Replacements in a minibinder for a Glycomyces NUDIX protein

The target is a NUDIX domain-containing protein from Glycomyces.

Target sequence: MDTTRRTARVFLFDDQGRLVLIKRTRPGEDPYWVLPGGGIDPGETPEAAVRREAFEELGAHIASIDLVVTAHFPSQAMVLFTAKLVSMDIGARTGSEFTQPGRGRYDIELVPPDTLPHINLQPVEAHTFVLENPGVFSRR

Starting minibinder: KGRIRGVAYRDENGTVVIDVSLPPDDDDDDDEEYEYEPRRKRKGSVPPIPIPEIEVDENATEEELRELARELMRQALRLVRAL

Here is the predicted structure of the unmutated complex.
């Protein structure tokens, strides 16, 4: 049986060049920021996975999906894209946990790229990529 | 016993490709010590950049192996940028 864990994540830009990130905060802990994305389902392309995850996590439709990294490790594979935000409807994705006051397990934030060296972006491999390859911010 | 090795490069579309693997635990390790390093051409194209090999302790846990592979990925990303 294949034991390779495959994930796909996306640097998702709005029309002002800000990144759409998911901020995770637990009480008493420092926050960290996560790229939209996640595991690639069996039979799913990496592009289809990031479209699905963008909708599930953000209520978002995305376009202009461009592959920027493929990486293979023992038992793991990671694919990174850039994309443009077309629309986002956070209200359509409210579950019971979203109706609870004050315990933001995760918040959607629009973050200027200049802040990336100063935040804890996850996964760390994507953070390293964007810091070492700043051209991703001026993607054409 | 084994070594983590890998390569990094940009493909024709500009995509960064990173391939980090463990060598097999076969008898073929003896052939690697036999000095078999073909020369690379330096003209016209950007060849894959080898990532420095790291020796793996035979007692390493799976989590330790993943951490080593992530460190090699960080080094690969820096090497590819520097070209």
């Amino acid at each position: 049986m294949d034991t390779t864990r495959r994930t796909a994540r996306v640097f998702l830009f709005d029309d002002q060049g800000r990144l759409v990130l998911i901020k995770r905060t637990r009480p008493g802990e420092d926050p960290y920021w996560v790229l939209p994305g996640g595991g690639i389902d069996p039979g799913e392309t990496p592009e289809a996975a990031v479209r699905r995850e963008a909708f599930e996590e953000l209520g978002a439709h995305i376009a202009s999906i461009d592959l920027v990294v493929t990486a293979h490790f023992p038992s793991q594979a990671m694919v990174l894209f850039t994309a443009k935000l077309v629309s986002m409807d956070i209200g359509a994705r409210t579950g019971s946990e979203f109706t609870q006051p004050g315990r933001g397990r995760y918040d959607i934030e629009l973050v200027p790229p200049d802040t990336l060296p100063h935040i804890n972006l996850q996964p760390v491999e994507a953070h390293t990529f964007v810091l070492e390859n700043p051209g991703v911010f001026s993607r054409r | 016993k084994g070594r983590i090795r890998g390569v990094a490069y940009r493909d024709e579309n500009g995509t960064v490709v990173i391939d980090v693997s463990l060598p097999p635990d076969d008898d073929d390790d003896d052939d690697e010590e036999y000095e078999y390093e073909p020369r690379r051409k330096r003209k016209g194209s950007v060849p894959p950049i080898p990532i420095p090999e790291i020796e793996v302790d035979e007692n390493a846990t799976e989590e330790e192996l993943r951490e080593l592979a992530r460190e090699l990925m960080r080094q690969a990303l820096r090497l590819v940028r520097a070209l």

Nothing here was measured: every structure and outcome is a computed prediction.

Problem. What does T to Q at position 15, in the binder's second strand, do?

Solution. It gives a predicted loss. T15 hydrogen-bonds to the backbone of target L67 and touches L67, V68 and V69; with glutamine, the complex cannot be modelled reliably. A long polar side chain may suit this hydrophobic patch poorly. The starting design remains the current lead.

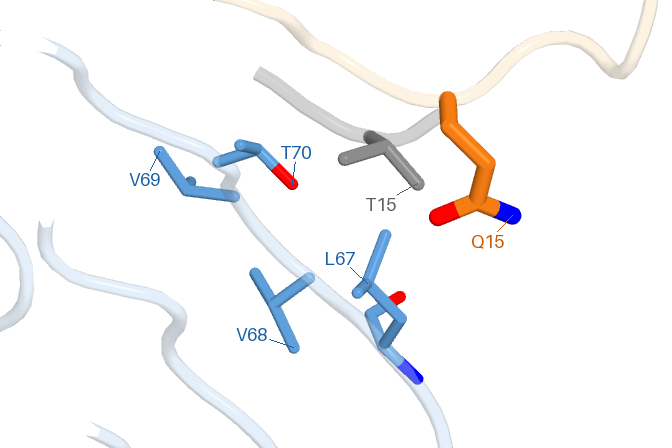
T to Q at position 15 near target L67 to T70, with the old side chain gray, the new orange and the target blue. In every panel, a dashed line is a polar contact in that particular model; the text follows the consensus of the predictions, so the two can differ.

Problem. What follows from T to V at position 15, V to S at loop position 46 and M to F at helix position 73?

Solution. This variant is expected to be a stronger binder and becomes the current lead. V15 gives up the hydrogen bond but keeps its hydrophobic neighbors, while position 46 makes no lasting contact. Binder F73 retains methionine's contacts with target A71, F73 and E125 and adds V69 and M78. The ring plausibly fills this space better, though no replacement is isolated.

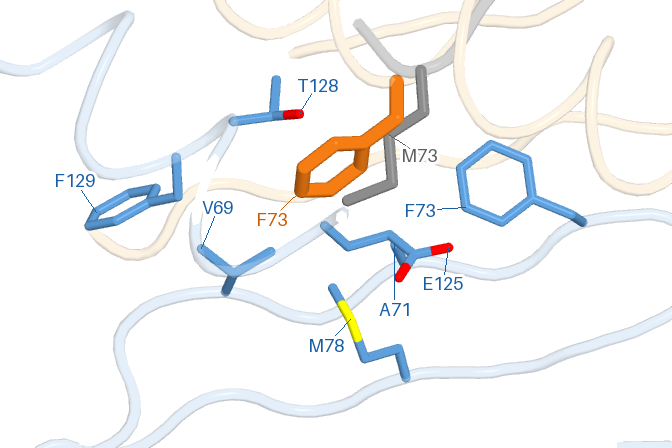
M to F at position 73 among target V69, A71, F73, M78 and E125.

Problem. In the binder's strand, what about D to Y at position 19 with V to L at position 20?

Solution. The pair brings a predicted gain and is carried forward. Aspartate only grazes target H72, whereas tyrosine rests against it, as suits two rings. L20 preserves the backbone hydrogen bond to H72 and the contact with target F73. Either replacement could be responsible.

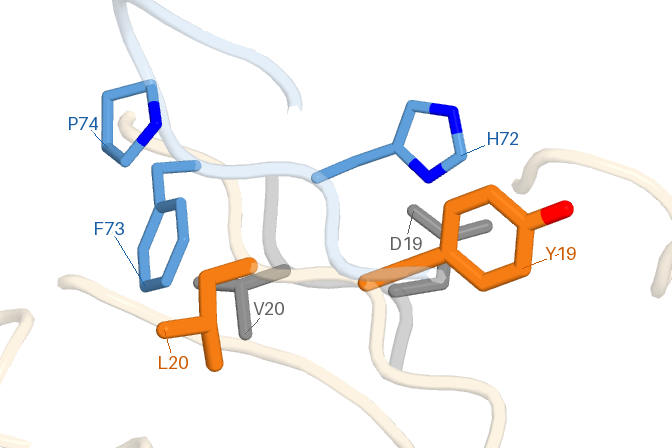
D to Y at position 19 and V to L at position 20 by target H72, F73 and P74.

Problem. How does V to E at strand position 16 fare alongside R to K at helix position 81?

Solution. A weaker binder is expected, so the current lead stays. E16 keeps the backbone bonds to target V68 and T70, and K81 keeps the hydrogen bond and salt bridge to target E132. Binder A69 loses target F73. Glutamate's lower strand preference may matter, but the contacts explain little.

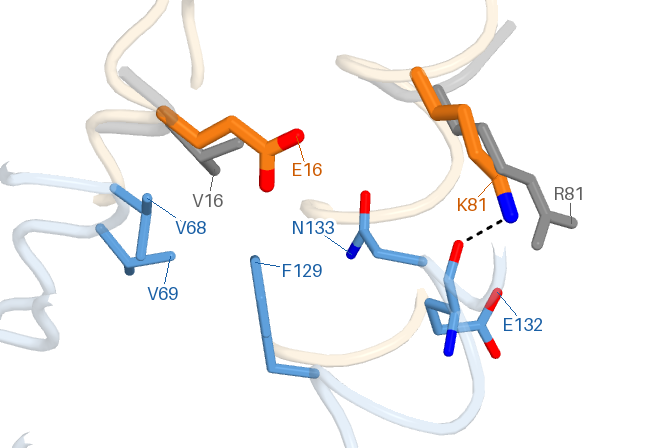
V to E at position 16 and R to K at position 81 near target V68, V69 and E132.

Problem. What comes of I to L at strand position 18, R to K at loop position 39 and R to K at helix position 74?

Solution. The result is a predicted loss, and the variant is dropped. L18 retains its backbone bonds and touches target F73 as well as A71; position 39 stays off the interface. K74 reaches target T128 and E132 but lacks arginine's salt bridge to E132, a possible cause.

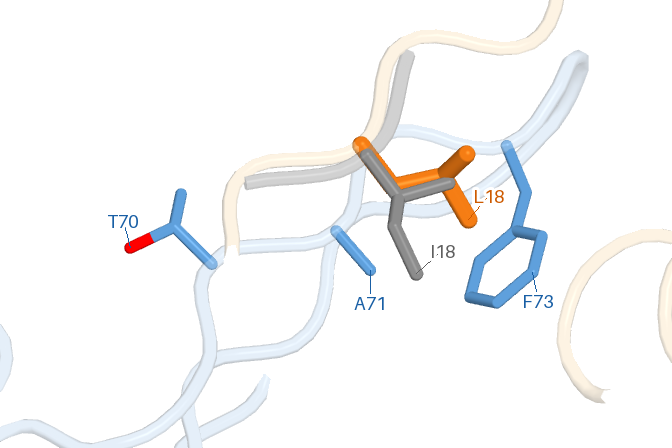
I to L at position 18 beside target T70, A71 and F73.

Problem. What happens with V to T at strand position 17 and F to E at helix position 73?

Solution. A much weaker binder is expected, and the current lead stands. No dependable binding arrangement emerges. V17 only brushes target T70, whereas binder F73 nestles among target A71, F73, E125 and T128. Burying a negative charge there, beside E125, is the likelier problem.

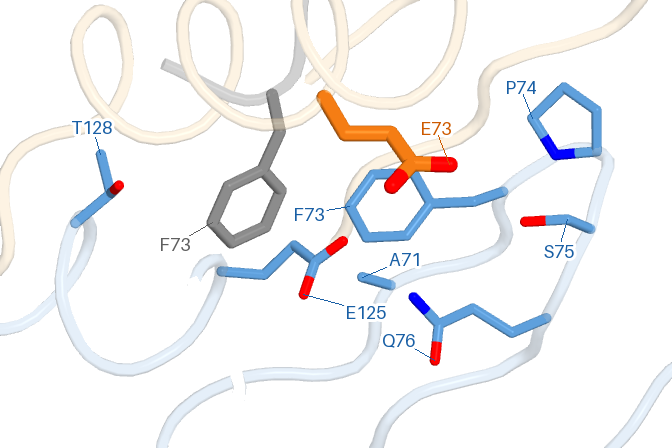
F to E at position 73 near target A71, F73, E125 and T128.

Problem. What does Y in place of R at helix position 74 do alone?

Solution. It produces a predicted loss and is not kept. Tyrosine touches target T128 and E132 but, being neutral, cannot sustain the salt bridge. Binder F73, L77 and R78 also shed contacts, although R10 gains a hydrogen bond to target N133. Arginine's charge and reach seem useful here.

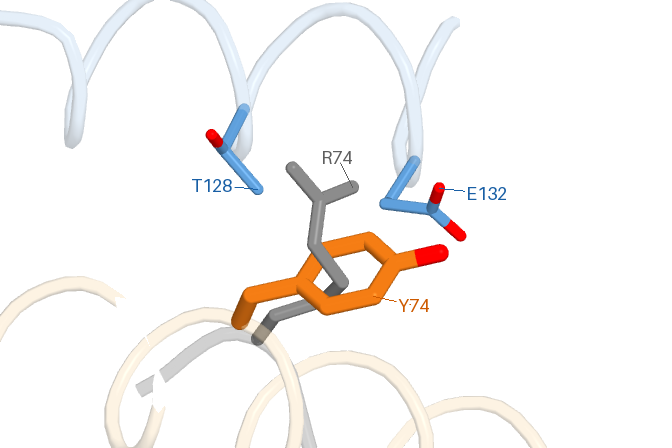
R to Y at position 74 by target T128 and E132.

Problem. And I to P at strand position 18 with F to L at helix position 73?

Solution. The predicted loss is large, leaving the current lead in place and the variant's placement uncertain. I18 pairs through its backbone with target T70 and H72, and proline lacks the amide hydrogen such pairing needs. Leucine also removes the binder's interfacial ring, so both may contribute.

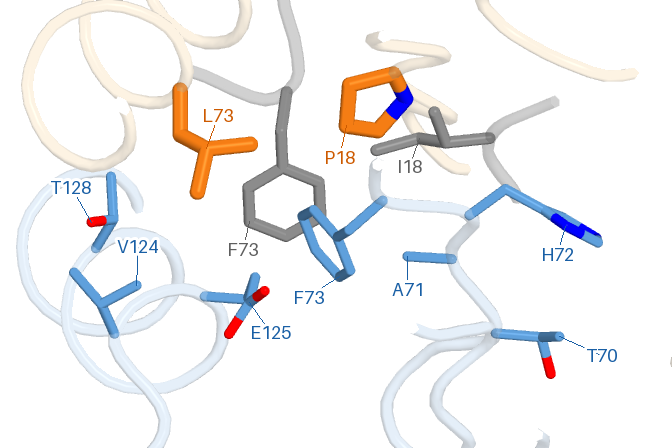
I to P at position 18 and F to L at position 73 near target T70 to F73, E125 and T128.

Problem. What if V to I at position 15 and Y to F at position 19, both in the strand, accompany F to L at position 73?

Solution. This variant is expected to be a far weaker binder and is set aside. It cannot be docked convincingly, so the fate of the contacts with target L67 to V69 and H72 is unknown. The strand replacements are conservative, and the recurrence of L73 suggests, without proving, that the ring matters.

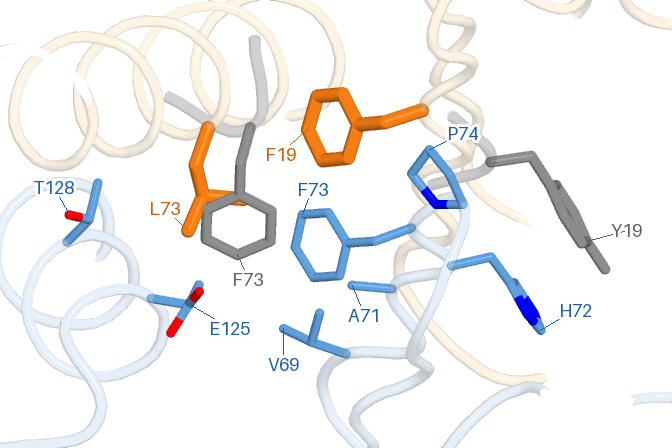
Y to F at position 19 and F to L at position 73 near target A71, H72, F73 and E125.

Problem. How about V to D at strand position 15, L to I at loop position 22 and A to Y at helix position 69?

Solution. Together they give a predicted loss and are discarded. D15 touches target L67 but loses V68 and V69, perhaps because charge suits that patch poorly. I22 still meets target P74, and Y69 adds P74 to its contact with target F73.

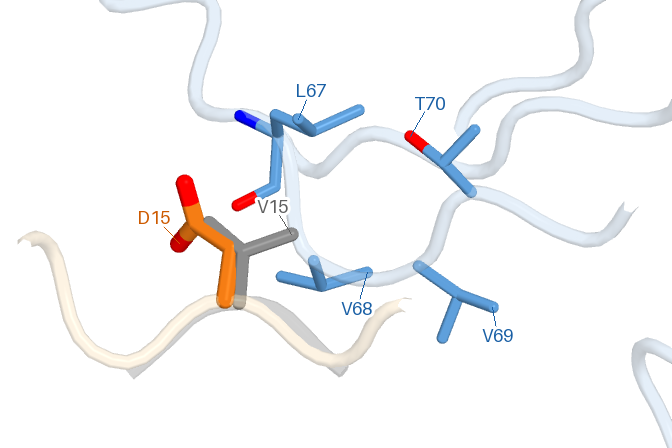
V to D at position 15 beside target L67 to T70.

Problem. What results from Y to F at position 19 with, in the helix, R to L at position 74 and R to K at position 78?

Solution. The expectation is a weaker binder, so the current lead holds. F19 still lies against target H72, and L74 against T128. However, neither L74 nor K78 keeps arginine's salt bridge to target E132, which probably accounts for the decline.

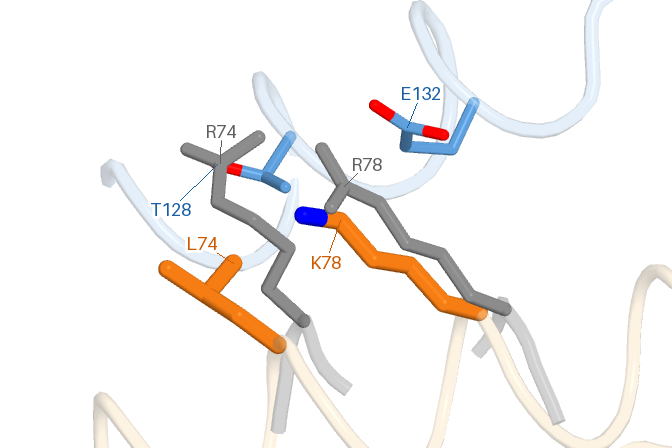
R to L at position 74 and R to K at position 78 by target T128 and E132.

Problem. What is the effect of E to H at helix position 62?

Solution. It is a predicted loss, and glutamate stays. Neither residue holds a contact with the target. Binder A69 loses target F73, but the contacts offer no clear cause.

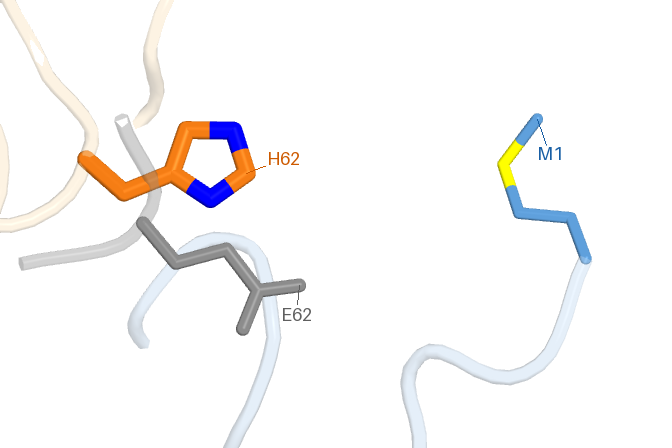
E to H at position 62, with target M1.

Problem. In the strand, what do V to I at position 16 and V to D at position 17 do?

Solution. They are expected to make a stronger binder, which becomes the current lead. I16 maintains the backbone pairing with target V68 and T70. D17 turns a glancing contact with T70 into a hydrogen bond, which may explain the gain, even as binder V15 loses V68 and V69. Neither replacement is tested alone.

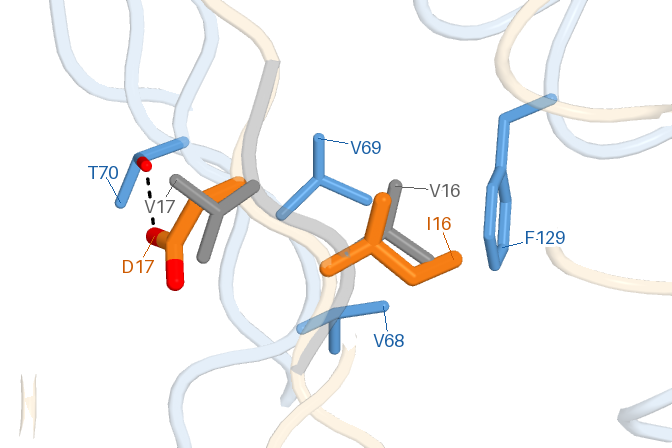
V to I at position 16 and V to D at position 17 near target V68, V69 and T70.

Problem. Along the helix, what about R to M at position 70, F to M at position 73 and R to K at position 74?

Solution. A large predicted loss follows, and the current lead is retained. M70 touches target V124, E125 and T128 but forfeits the salt bridge to E125, and K74 loses the one to E132. M73 no longer reaches target V69, A71 or T128. Electrostatics and packing probably both suffer.

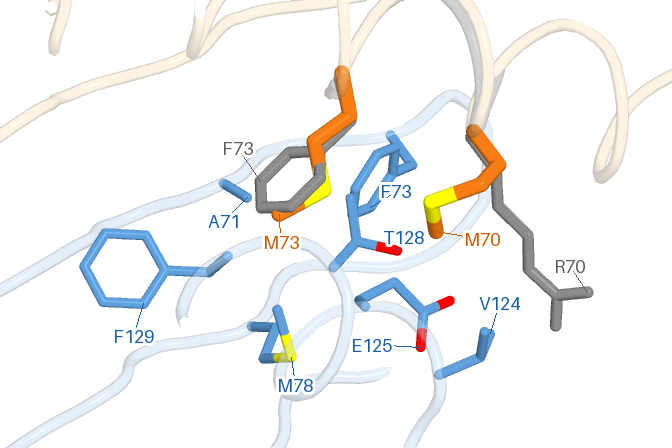
R to M at position 70 and F to M at position 73 near target A71, F73, V124, E125 and T128.

Problem. How do I to S at strand position 18 and R to W at loop position 42 fare?

Solution. The variant is expected to be a much weaker binder and is rejected. Its position on the target is unresolved. Small, polar serine may fail to cover target A71 as isoleucine does, though bulky tryptophan could also interfere where R42 skims target L67 and T70.

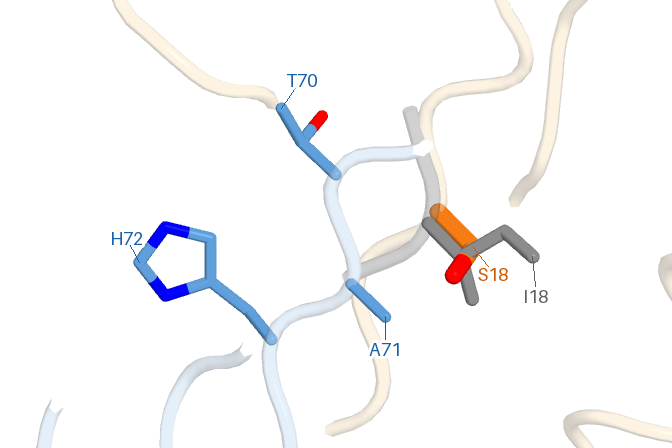
I to S at position 18 beside target T70, A71 and H72.

Problem. What does A to S at helix position 69 do?

Solution. It yields a predicted gain and joins the current lead. Both small side chains touch target F73, and no new hydrogen bond to the target appears, so the contacts leave this gain unexplained.

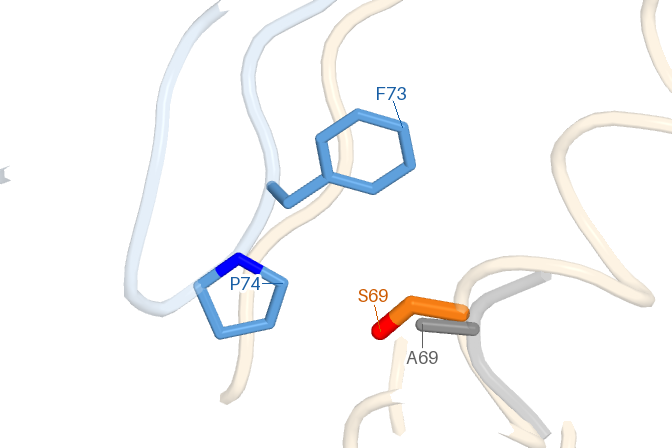
A to S at position 69 by target F73 and P74.

Problem. What about R to T at loop position 42?

Solution. A weaker binder is expected, so arginine remains. Its faint contact with target L67 disappears with the shorter threonine, though that is thin evidence for a cause.

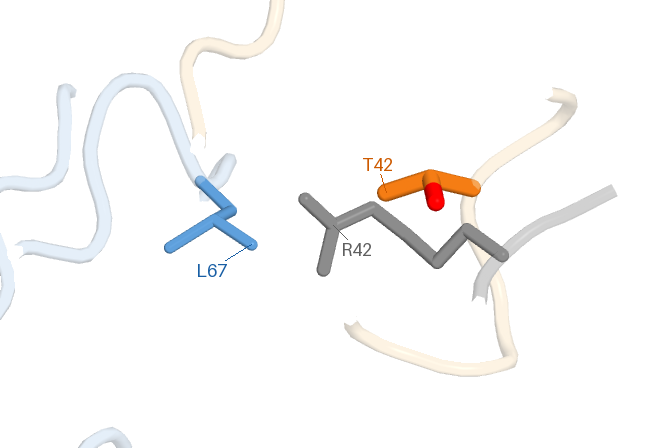
R to T at position 42 near target L67.

Problem. In the helix, what comes of L to I at position 65 with R to A at position 66?

Solution. Predicted binding is essentially unchanged, and the current lead is kept. I65 gains target P74 while binder S69 loses target F73, possibly an even trade. Position 66 stays off the interface.

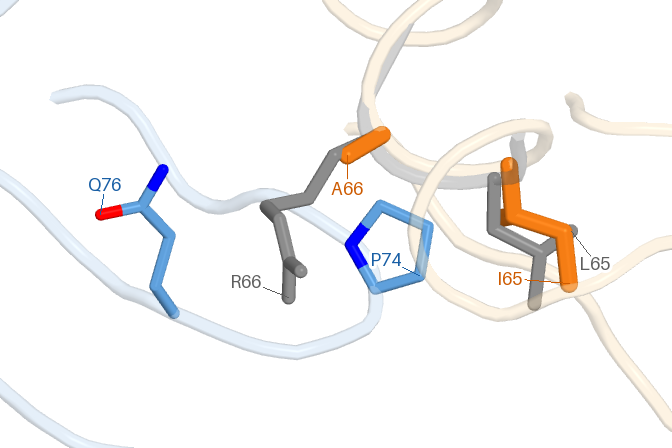
L to I at position 65 and R to A at position 66 near target P74 and Q76.

The best design carries V15, I16, D17, Y19, L20, S46, S69 and F73. It is expected to be a far stronger binder than the start, and its interface is modelled with confidence.

Final sequence: KGRIRGVAYRDENGVIDIYLSLPPDDDDDDDEEYEYEPRRKRKGSSPPIPIPEIEVDENATEEELRELSRELFRQALRLVRAL

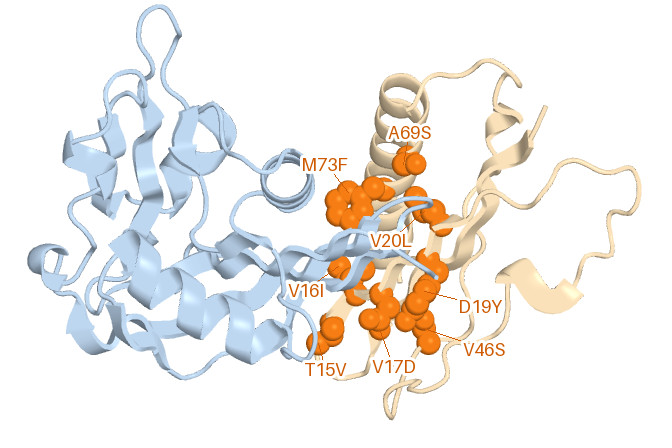
The final complex, with the target pale blue, the binder pale orange and side chains differing from the start as orange spheres.

The predictions favor a binder strand whose positions 16, 18 and 20 pair through the backbone with target V68, T70 and H72. Along it, they favor valine at 15, hydrophobic side chains at 16, 18 and 20, a hydrogen-bond acceptor at 17 for T70 and an aromatic ring at 19 for H72, although most of these preferences rest on combined replacements.

In the binder's helix, they favor serine at 69 and phenylalanine at 73 against target F73, with L77 covering target T128 and F129. Arginines at 70, 74 and 78 supply salt bridges to target E125 and E132, and R81 bonds to the E132 backbone. The predictions count against glutamine or aspartate at binder position 15, proline or serine at 18, losing the ring at 73 and giving up those salt bridges.